The target is a co-chaperone DjlA N-terminal domain-containing protein from an unclassified Okeania, and the sequence here may be just one domain of it. The site is mostly helical, with a short stretch of loop, and mixes aromatic and aliphatic side chains with charged and polar ones.

Target sequence: MNLVSVNNIIQLAALASVVDGHASDQEKNLIVEMGSDLLNTPQEQVRKILDRCIETFENQGFANHSEAALHSGLDALRSLDPSQKHLAFYICEKVIYQDGIESGEIEFIQQLDQLDRTAFS

The binder is an antibody Fv, which starts as: VH: QVQLVQSGAEVKKPGASVKVSCKASGYTFTDFYINWMRQAPGQGLEWMGWIDPGNGETTYADKFQGRVTFTLDTSISTAYMELSRLRSDDTAVYYCARSNKGVLLRIFHYWGQGTLVTVSS VL: DVVMTQSPLSLPVTLGQPASISCRSSQSLVVHAGDNLLHWYLQKPGQSPQLLIYLASNRASGVPDRFSGSGSGTDFTLKISRVEAEDVGVYYCMQSFETPFTFGQGTKLEIK

Predicted structure:
């Protein structure tokens, strides 16, 4: 998988982890482990990408600016093919599942998926 | 708290149609699938399909394709299942259930109370 | 369609004894990170089904720890370490790997 696709998938996972607050160490470790295994990318490289994404999103205050978060997520999705989108949403769901199946992060990711599907109909 | 309330029992003759309602409350209606299942007396559960209230997209089990239609009234957070050309073997309890849209959590945590449909001549 | 096969279909159990229910799928239910898209429901007499176990081994909220799920790929097991009177009902496995979602035939648990 090329580095641009890896960056965009990890960007989506980072977004999922911060949309309702700060990403926990447990969430970060899960993203690194899954990203490395599923994207065939060294863990240290995945972590470097993830840390940059999280820092950027936290500095921009995305938790209070859901329109900006949606725009960022849609931009990352548009460069991915259907199988890459599948992996991206799968990683996102695993991350937000750790906080329970009723979190606001779940609703955000489901809204993002709906908007992406509608944009390409 | 999440709640799904279905319409009352129905008695129909063969060849008729039935429309069962499922009113949702306690969550954002457009963020989750509404699934439909049925259970004939003394028998197991059978999935009929789902509808996405966010965009109206439906998936029907092949067995019911051409006889079942799922519809919505999003202004009152209500899903409908209409089954046409009823036969006696359509006698069953019909359930609606909410599920997440993501591949991991297409699970039925919240169910309606069920609606008995009896088809007899 | 994925065929789900449960055994036994009838399970009389003495109160306080363990119970075990098998579920087999006609194809592997494993996705990318090793998650199994296999879930267990209990339907108590006169009630709607309720979720017990999701993703093969995770207990739903409020489910007692005497319930456990295990297995991977095509073979799955639900265990009850000590059956209580409130456990009476029909147990269903369900796959969510592909549409149509399909259930096992059900296992009726009774106190003998």
């Amino acid at each position: 998988m090329n580095l641009v696709s890896v960056n965009n998938i990890i960007q989506l996972a980072a977004l999922a982890s911060v949309v309702d607050g700060h990403a926990s160490d447990q969430e970060k470790n899960l993203i690194v482990e899954m990203g490395s295994d599923l994207l065939n990318t060294p863990q240290e490289q995945v972590r470097k990408i993830l840390d940059r994404c999280i820092e950027t999103f936290e500095n921009q205050g995305f938790a209070n600016h859901s329109e900006a978060a949606l725009h960022s997520g849609l931009d990352a999705l548009r460069s991915l093919d259907p199988s890459q989108k599948h992996l991206a949403f799968y990683i996102c769901e695993k991350v937000i599942y750790q906080d329970g199946i009723e979190s606001g992060e779940i609703e955000f990711i489901q809204q993002l998926d709906q908007l992406d599907r509608t944009a390409f109909s | 708290q999440v709640q799904l309330v279905q319409s009352g029992a129905e008695v129909k003759k063969p060849g008729a149609s039935v429309k069962v309602s499922c009113k949702a409350s306690g969550y954002t209606f457009t963020d989750f699938y509404i699934n439909w299942m049925r259970q004939a007396p003394g028998q197991g559960l059978e999935w009929m399909g789902w509808i996405d209230p966010g965009n109206g997209e439906t998936t029907y089990a092949d067995k019911f394709q051409g006889r079942v239609t799922f519809t919505l009234d999003t202004s009152i957070s209500t899903a409908y299942m209409e089954l046409s050309r009823l036969r006696s073997d359509d006698t069953a309890v019909y359930y609606c259930a909410r599920s997440n849209k993501g591949v991991l959590l297409r699970i039925f945590h919240y169910w309606g109370q069920g609606t008995l449909v009896t088809v007899s001549s | 369609d994925v065929v789900m096969t449960q055994s036994p279909l009838s399970l009389p159990v003495t109160l306080g004894q363990p119970a075990s229910i098998s579920c087999r799928s006609s194809q592997s239910l494993v996705v990318h990170a090793g998650d199994n898209l296999l879930h267990w429901y209990l339907q108590k007499p006169g009630q709607s089904p309720q979720l017990l176990i999701y993703l093969a081994s995770n207990r739903a909220s409020g489910v007692p720890d005497r319930f456990s799920g295990s297995g991977s790929g095509t073979d799955f097991t639900l265990k009850i370490s000590r059956v209580e009177a409130e456990d009476v009902g029909v147990y269903y496995c369900m796959q969510s790997f592909e549409t149509p979602f399909t259930f096992g035939q059900g296992t009726k648990l009774e106190i003998k």

Heavy and light chain residues carry the prefixes H: and L:, target residues have none, and numbering runs sequentially along each chain. Each mutant is built on the best design so far, the baseline, and compared with it. All structures and binding outcomes here are computer predictions, not measurements.

The first mutant, L:V31Y in CDR-L1, is predicted to boost binding greatly. The valine rests against Tyr90; the tyrosine keeps that contact and also hydrogen bonds to His86. A long aromatic side chain with a polar tip probably suits this spot because it can engage both residues, a helical turn apart. Elsewhere, H:Leu104 picks up Tyr97, while L:Asn58 loses its hydrogen bond to that residue. This becomes the baseline.

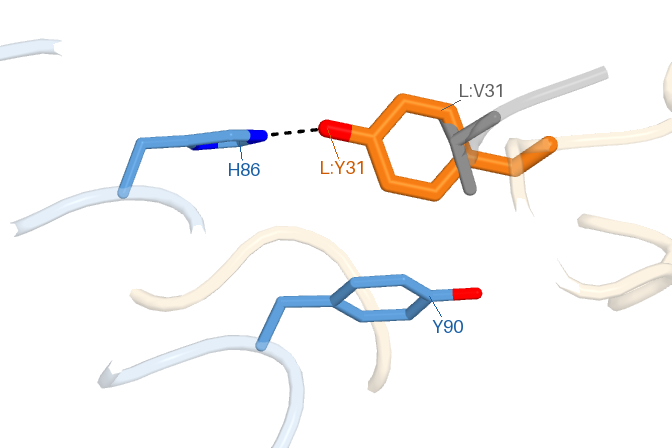
L:V31Y beside His86 and Tyr90, with the old side chain in gray, the new one in orange and target residues in blue. Here and below, any dashes link polar atoms that lie close in one sampled model; a bond that most other predictions lack is treated as absent in the text.

With H:L104H and L:H32L together, predicted binding is reduced. H:Leu104, in CDR-H3, lies against Tyr90, Glu93, Lys94 and Tyr97, and its backbone hydrogen bonds to Glu93. Histidine keeps those neighbors but loses the bond. L:Leu32 stays on Tyr90, as the histidine did, and adds a backbone bond to it. A polar ring may fit poorly where H:Leu104 sits, though this pair alone cannot assign the loss.

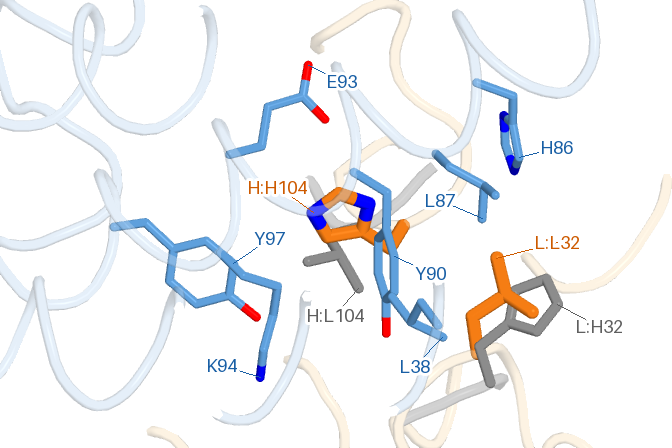
H:L104H and L:H32L, shown with Leu38, His86, Leu87, Tyr90, Glu93, Lys94 and Tyr97.

H:L104V on its own is predicted to diminish binding. Valine retains Tyr90 and the backbone bond to Glu93, but gives up the packing against Glu93, Lys94 and Tyr97. Next door, H:Val103 loses its own backbone bond to Glu93. Being hydrophobic is apparently not enough here: leucine's extra reach seems necessary to span the helix face.

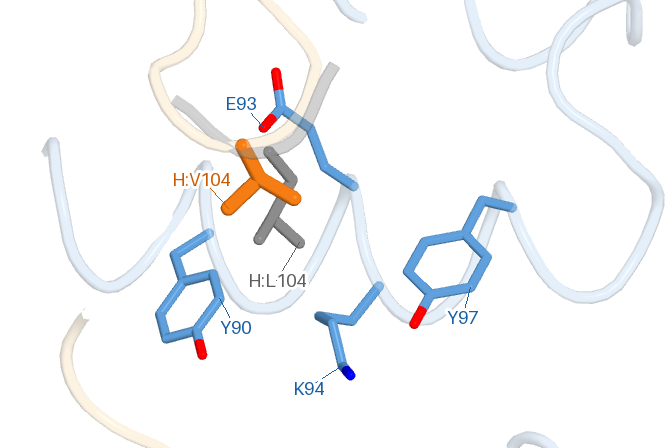
H:L104V among Tyr90, Glu93, Lys94 and Tyr97.

Combining H:L105T with the framework change L:Y54G sharply reduces predicted binding. Both original side chains lie on Tyr97 and Ile101. Threonine keeps Tyr97 and hydrogen bonds to Glu93 but leaves Ile101, which the glycine only grazes; H:His109 comes off Ile101 too. The likely cost is uncovering this hydrophobic patch, and new hydrogen bonds elsewhere do not appear to repay it.

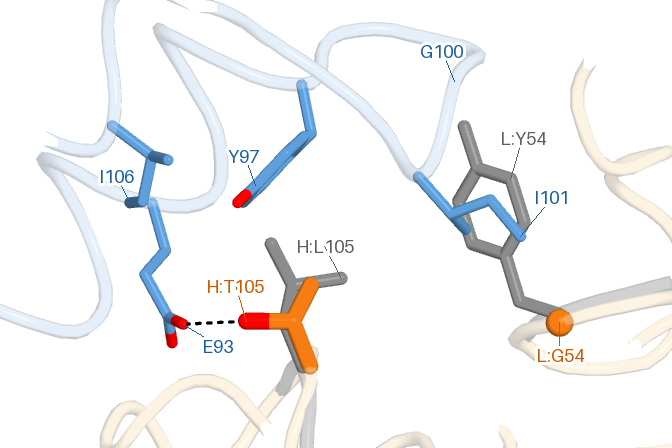
H:L105T and L:Y54G near Glu93, Tyr97 and Ile101.

When L:H32L is made alone, predicted binding is improved. Either residue sits against Tyr90, and the added contact is elsewhere, a hydrogen bond from H:Tyr110 to Glu102. The local contacts therefore explain little, although leucine may be easier to bury beside an aromatic ring. The result also points to H:L104H as the liability in the earlier pair. The baseline now carries L:V31Y and L:H32L.

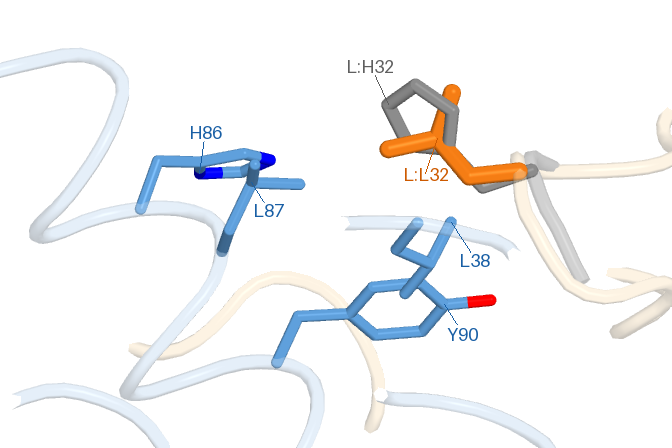
L:H32L with Leu38, His86, Leu87 and Tyr90.

L:D35R, a charge reversal in CDR-L1, is predicted to diminish binding severely. The aspartate nestles against Tyr90 and Lys94, hydrogen bonding to the first and forming a salt bridge with the second. The mutant cannot be placed reliably on the target, so its contacts are unknown. A bulky cation facing Lys94 would plausibly turn attraction into repulsion.

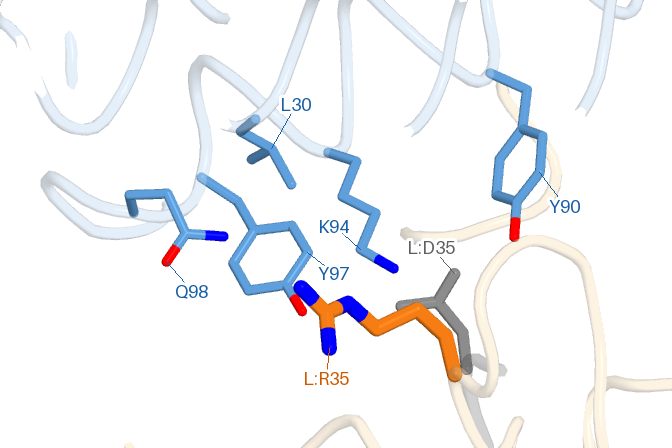
L:D35R laid onto the baseline's pose, with Tyr90, Lys94, Tyr97 and Gln98.

Predicted binding is also much reduced by H:N100Q in CDR-H3. The asparagine touches Gln110, and glutamine, one methylene longer, reaches Ile106 as well. Across the interface, the backbone bond from L:Ala33 to Lys94 disappears. These small shifts do not account for so large a drop.

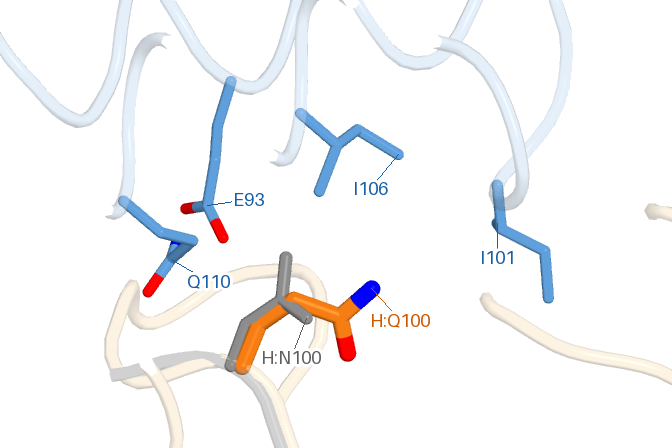
H:N100Q alongside Glu93, Ile101, Ile106 and Gln110.

The mutant carrying H:Y33R and H:G102A has greatly reduced predicted binding. H:Tyr33, in CDR-H1, hydrogen bonds to Arg117, whereas arginine finds no lasting partner, perhaps because the like charges repel. Alanine presses on Glu93, which the glycine only brushed, and H:Leu105 slips off Tyr97 and Ile101. The added methyl may shift CDR-H3, but the two changes cannot be judged separately.

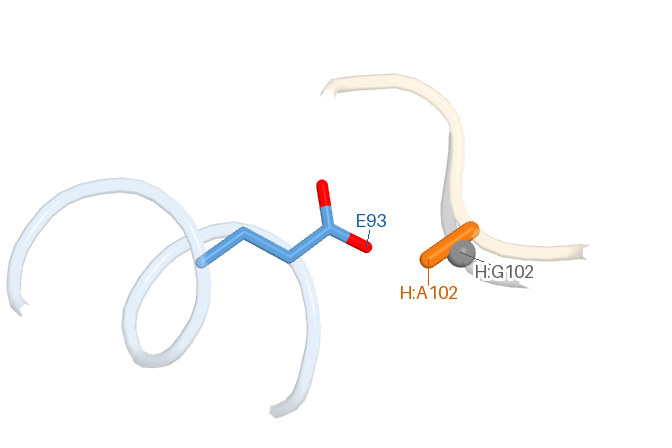
H:G102A next to Glu93.

L:Y54P is predicted to diminish binding markedly. The framework tyrosine covers Tyr97 and Ile101, while proline hardly reaches Tyr97. CDR-H3 loosens as well, with H:Leu104 leaving Tyr97 and H:Leu105 leaving Ile101. Proline may strain the backbone, but the reading that also fits the earlier glycine mutant is that this patch needs the large ring.

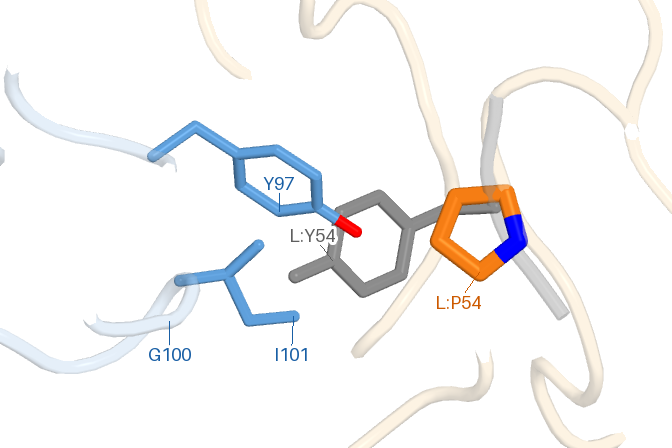
L:Y54P with Tyr97, Gly100 and Ile101.

Pairing H:H109N with L:L32F reduces predicted binding. H:His109, in CDR-H3, contacts both Ile101 and Glu102 on the target loop and hydrogen bonds to the glutamate; asparagine holds only Ile101. Phenylalanine meets Tyr90 as leucine did, though L:Asp35 no longer packs there. A looser hold on the loop or crowding around Tyr90 could be responsible.

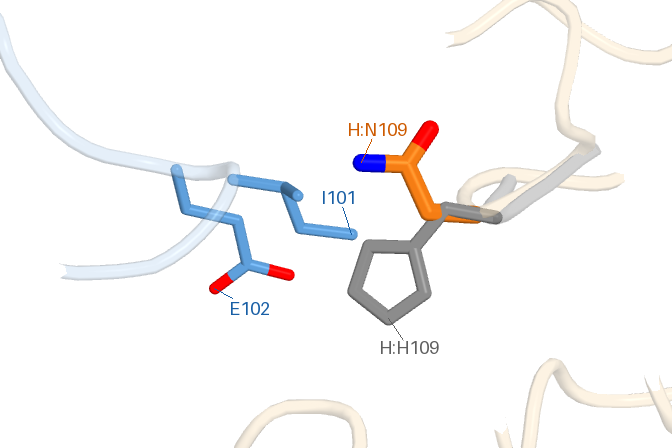
H:H109N beside Ile101 and Glu102.

For H:G54P with H:N100H, predicted binding is reduced. The CDR-H2 proline settles against Gln114, which glycine scarcely met. Histidine keeps Gln110, adds Ile101 and Ile106, and hydrogen bonds to the Ile101 backbone. Meanwhile H:Phe32 loses Gln110 and H:Leu105 loses Tyr97. As with glutamine, a larger replacement for H:Asn100 makes more contacts in a less favored design, although here the proline could share the blame.

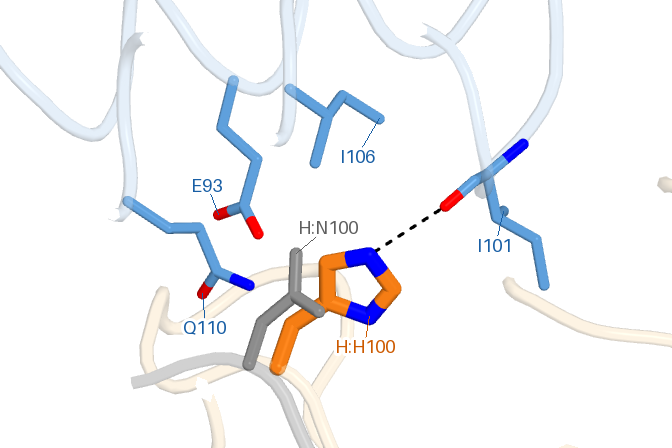
H:N100H among Glu93, Ile101, Ile106 and Gln110.

Together, H:K101A and H:L105R are predicted to diminish binding drastically. In the baseline, H:Lys101 lies against the like-charged Arg117, and H:Leu105 covers Tyr97 and Ile101. No dependable model of the mutant complex emerges. Removing the lysine might be expected to ease repulsion, so suspicion falls on putting arginine onto a hydrophobic patch, but neither change is tested alone.

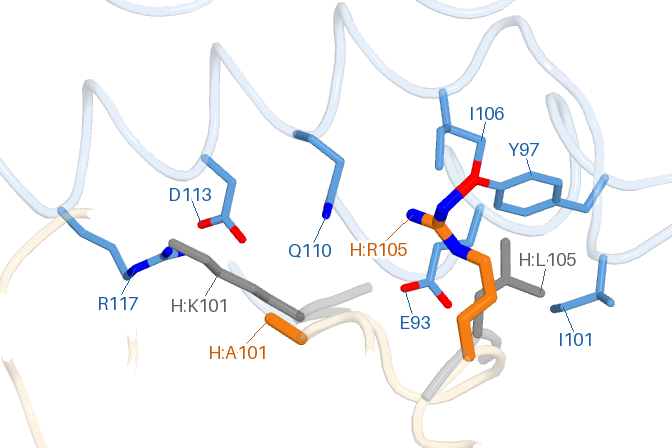
H:K101A and H:L105R, shown with Glu93, Tyr97, Ile101, Gln110 and Arg117.

With H:V103N and L:D35E, predicted binding is strongly reduced. Glutamate preserves the aspartate's hydrogen bond to Tyr90 and salt bridge with Lys94. Asparagine, however, loses the valine's packing on His86 and its backbone bond to Glu93, and farther off the salt bridge from H:Asp52 to Arg117 breaks. The contacts implicate the CDR-H3 change more, without clearing the longer acid.

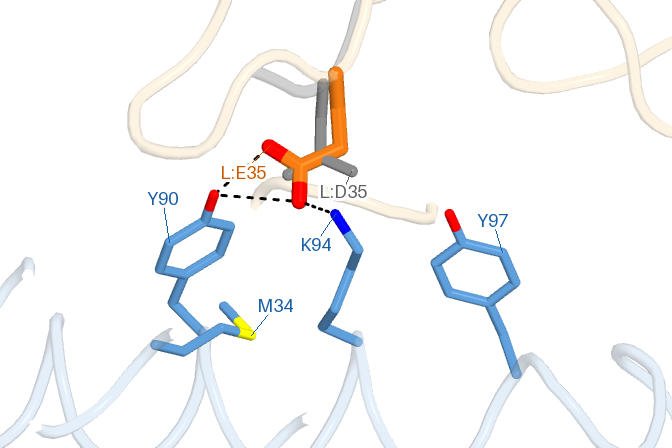
L:D35E near Met34, Tyr90, Lys94 and Tyr97.

H:D31K in CDR-H1 is predicted to diminish binding greatly. Aspartate lies against Gln110 and Gln111; lysine leaves Gln110, forms a salt bridge with Glu107 and hydrogen bonds to Gln111. That looks attractive locally and does not explain the result. In CDR-L1, though, L:Ala33 loses Met34 and its bond to Lys94, and L:Asp35 stops packing on Tyr90, so the Fv may shift at that loop's expense.

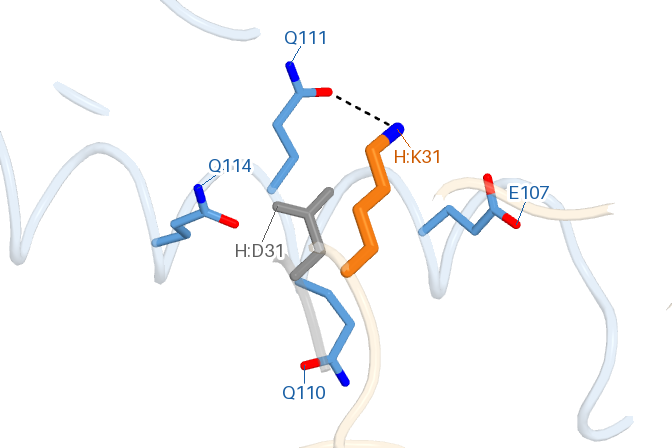
H:D31K with Glu107, Gln110, Gln111 and Gln114.

Making H:D31L along with H:N55D improves predicted binding. Leucine keeps the aspartate's contacts with Gln110 and Gln111 and extends to Glu107 and Gln114, presumably lying along their aliphatic stems. In CDR-H2, H:Asp55 just reaches Arg117, where asparagine had no stable contact, and may add some charge attraction. H:Thr30 gains a hydrogen bond to Gln114 and the H:Leu105 backbone gains one to Glu93. Either change could supply the benefit, and both are kept.

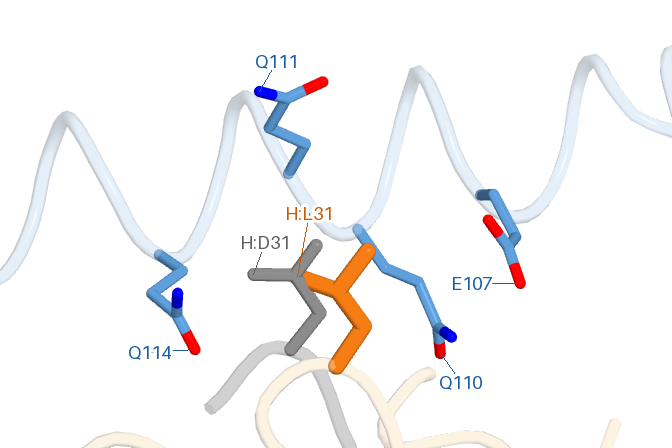
H:D31L with Glu107, Gln110, Gln111 and Gln114.

The best design of the series thus carries L:V31Y, L:H32L, H:D31L and H:N55D. Its predicted binding is greatly improved over the start, and its interface is modelled with confidence.

Its sequence is: VH: QVQLVQSGAEVKKPGASVKVSCKASGYTFTLFYINWMRQAPGQGLEWMGWIDPGDGETTYADKFQGRVTFTLDTSISTAYMELSRLRSDDTAVYYCARSNKGVLLRIFHYWGQGTLVTVSS VL: DVVMTQSPLSLPVTLGQPASISCRSSQSLVYLAGDNLLHWYLQKPGQSPQLLIYLASNRASGVPDRFSGSGSGTDFTLKISRVEAEDVGVYYCMQSFETPFTFGQGTKLEIK

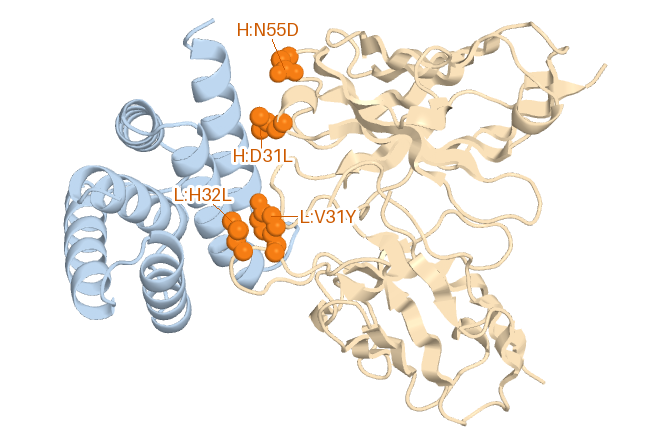
The whole final complex, with the target in pale blue, the binder in pale orange and side chains that differ from the start as orange spheres.

The predictions favor a binder that covers Tyr90, Tyr97 and Ile101 with sizeable hydrophobic side chains. Around Tyr90, that means L:Tyr31, which also bonds to His86, and an aliphatic L:Leu32. H:Leu104 spans from Tyr90 to Tyr97, while H:Leu105 and the ring of L:Tyr54 cover Tyr97 and Ile101. Polar anchors surround this core: the backbone from H:Val103 to H:Leu105 on Glu93, the acidic L:Asp35 on Lys94, and H:His109 and H:Tyr110 on Glu102. Along the helix from Glu107 to Arg117, H:Leu31 and H:Asp55 are favored as a pair, with H:Asp52 meeting the arginine.

The predictions argue against shortening H:Leu104, removing the ring of L:Tyr54, enlarging H:Asn100, or putting a positive charge in place of L:Asp35 or H:Leu31. Polar replacements from H:Val103 to H:Leu105 also fare poorly, though they appear only alongside other changes. An extra salt bridge or hydrogen bond is no assurance of improved predicted binding when packing elsewhere is lost.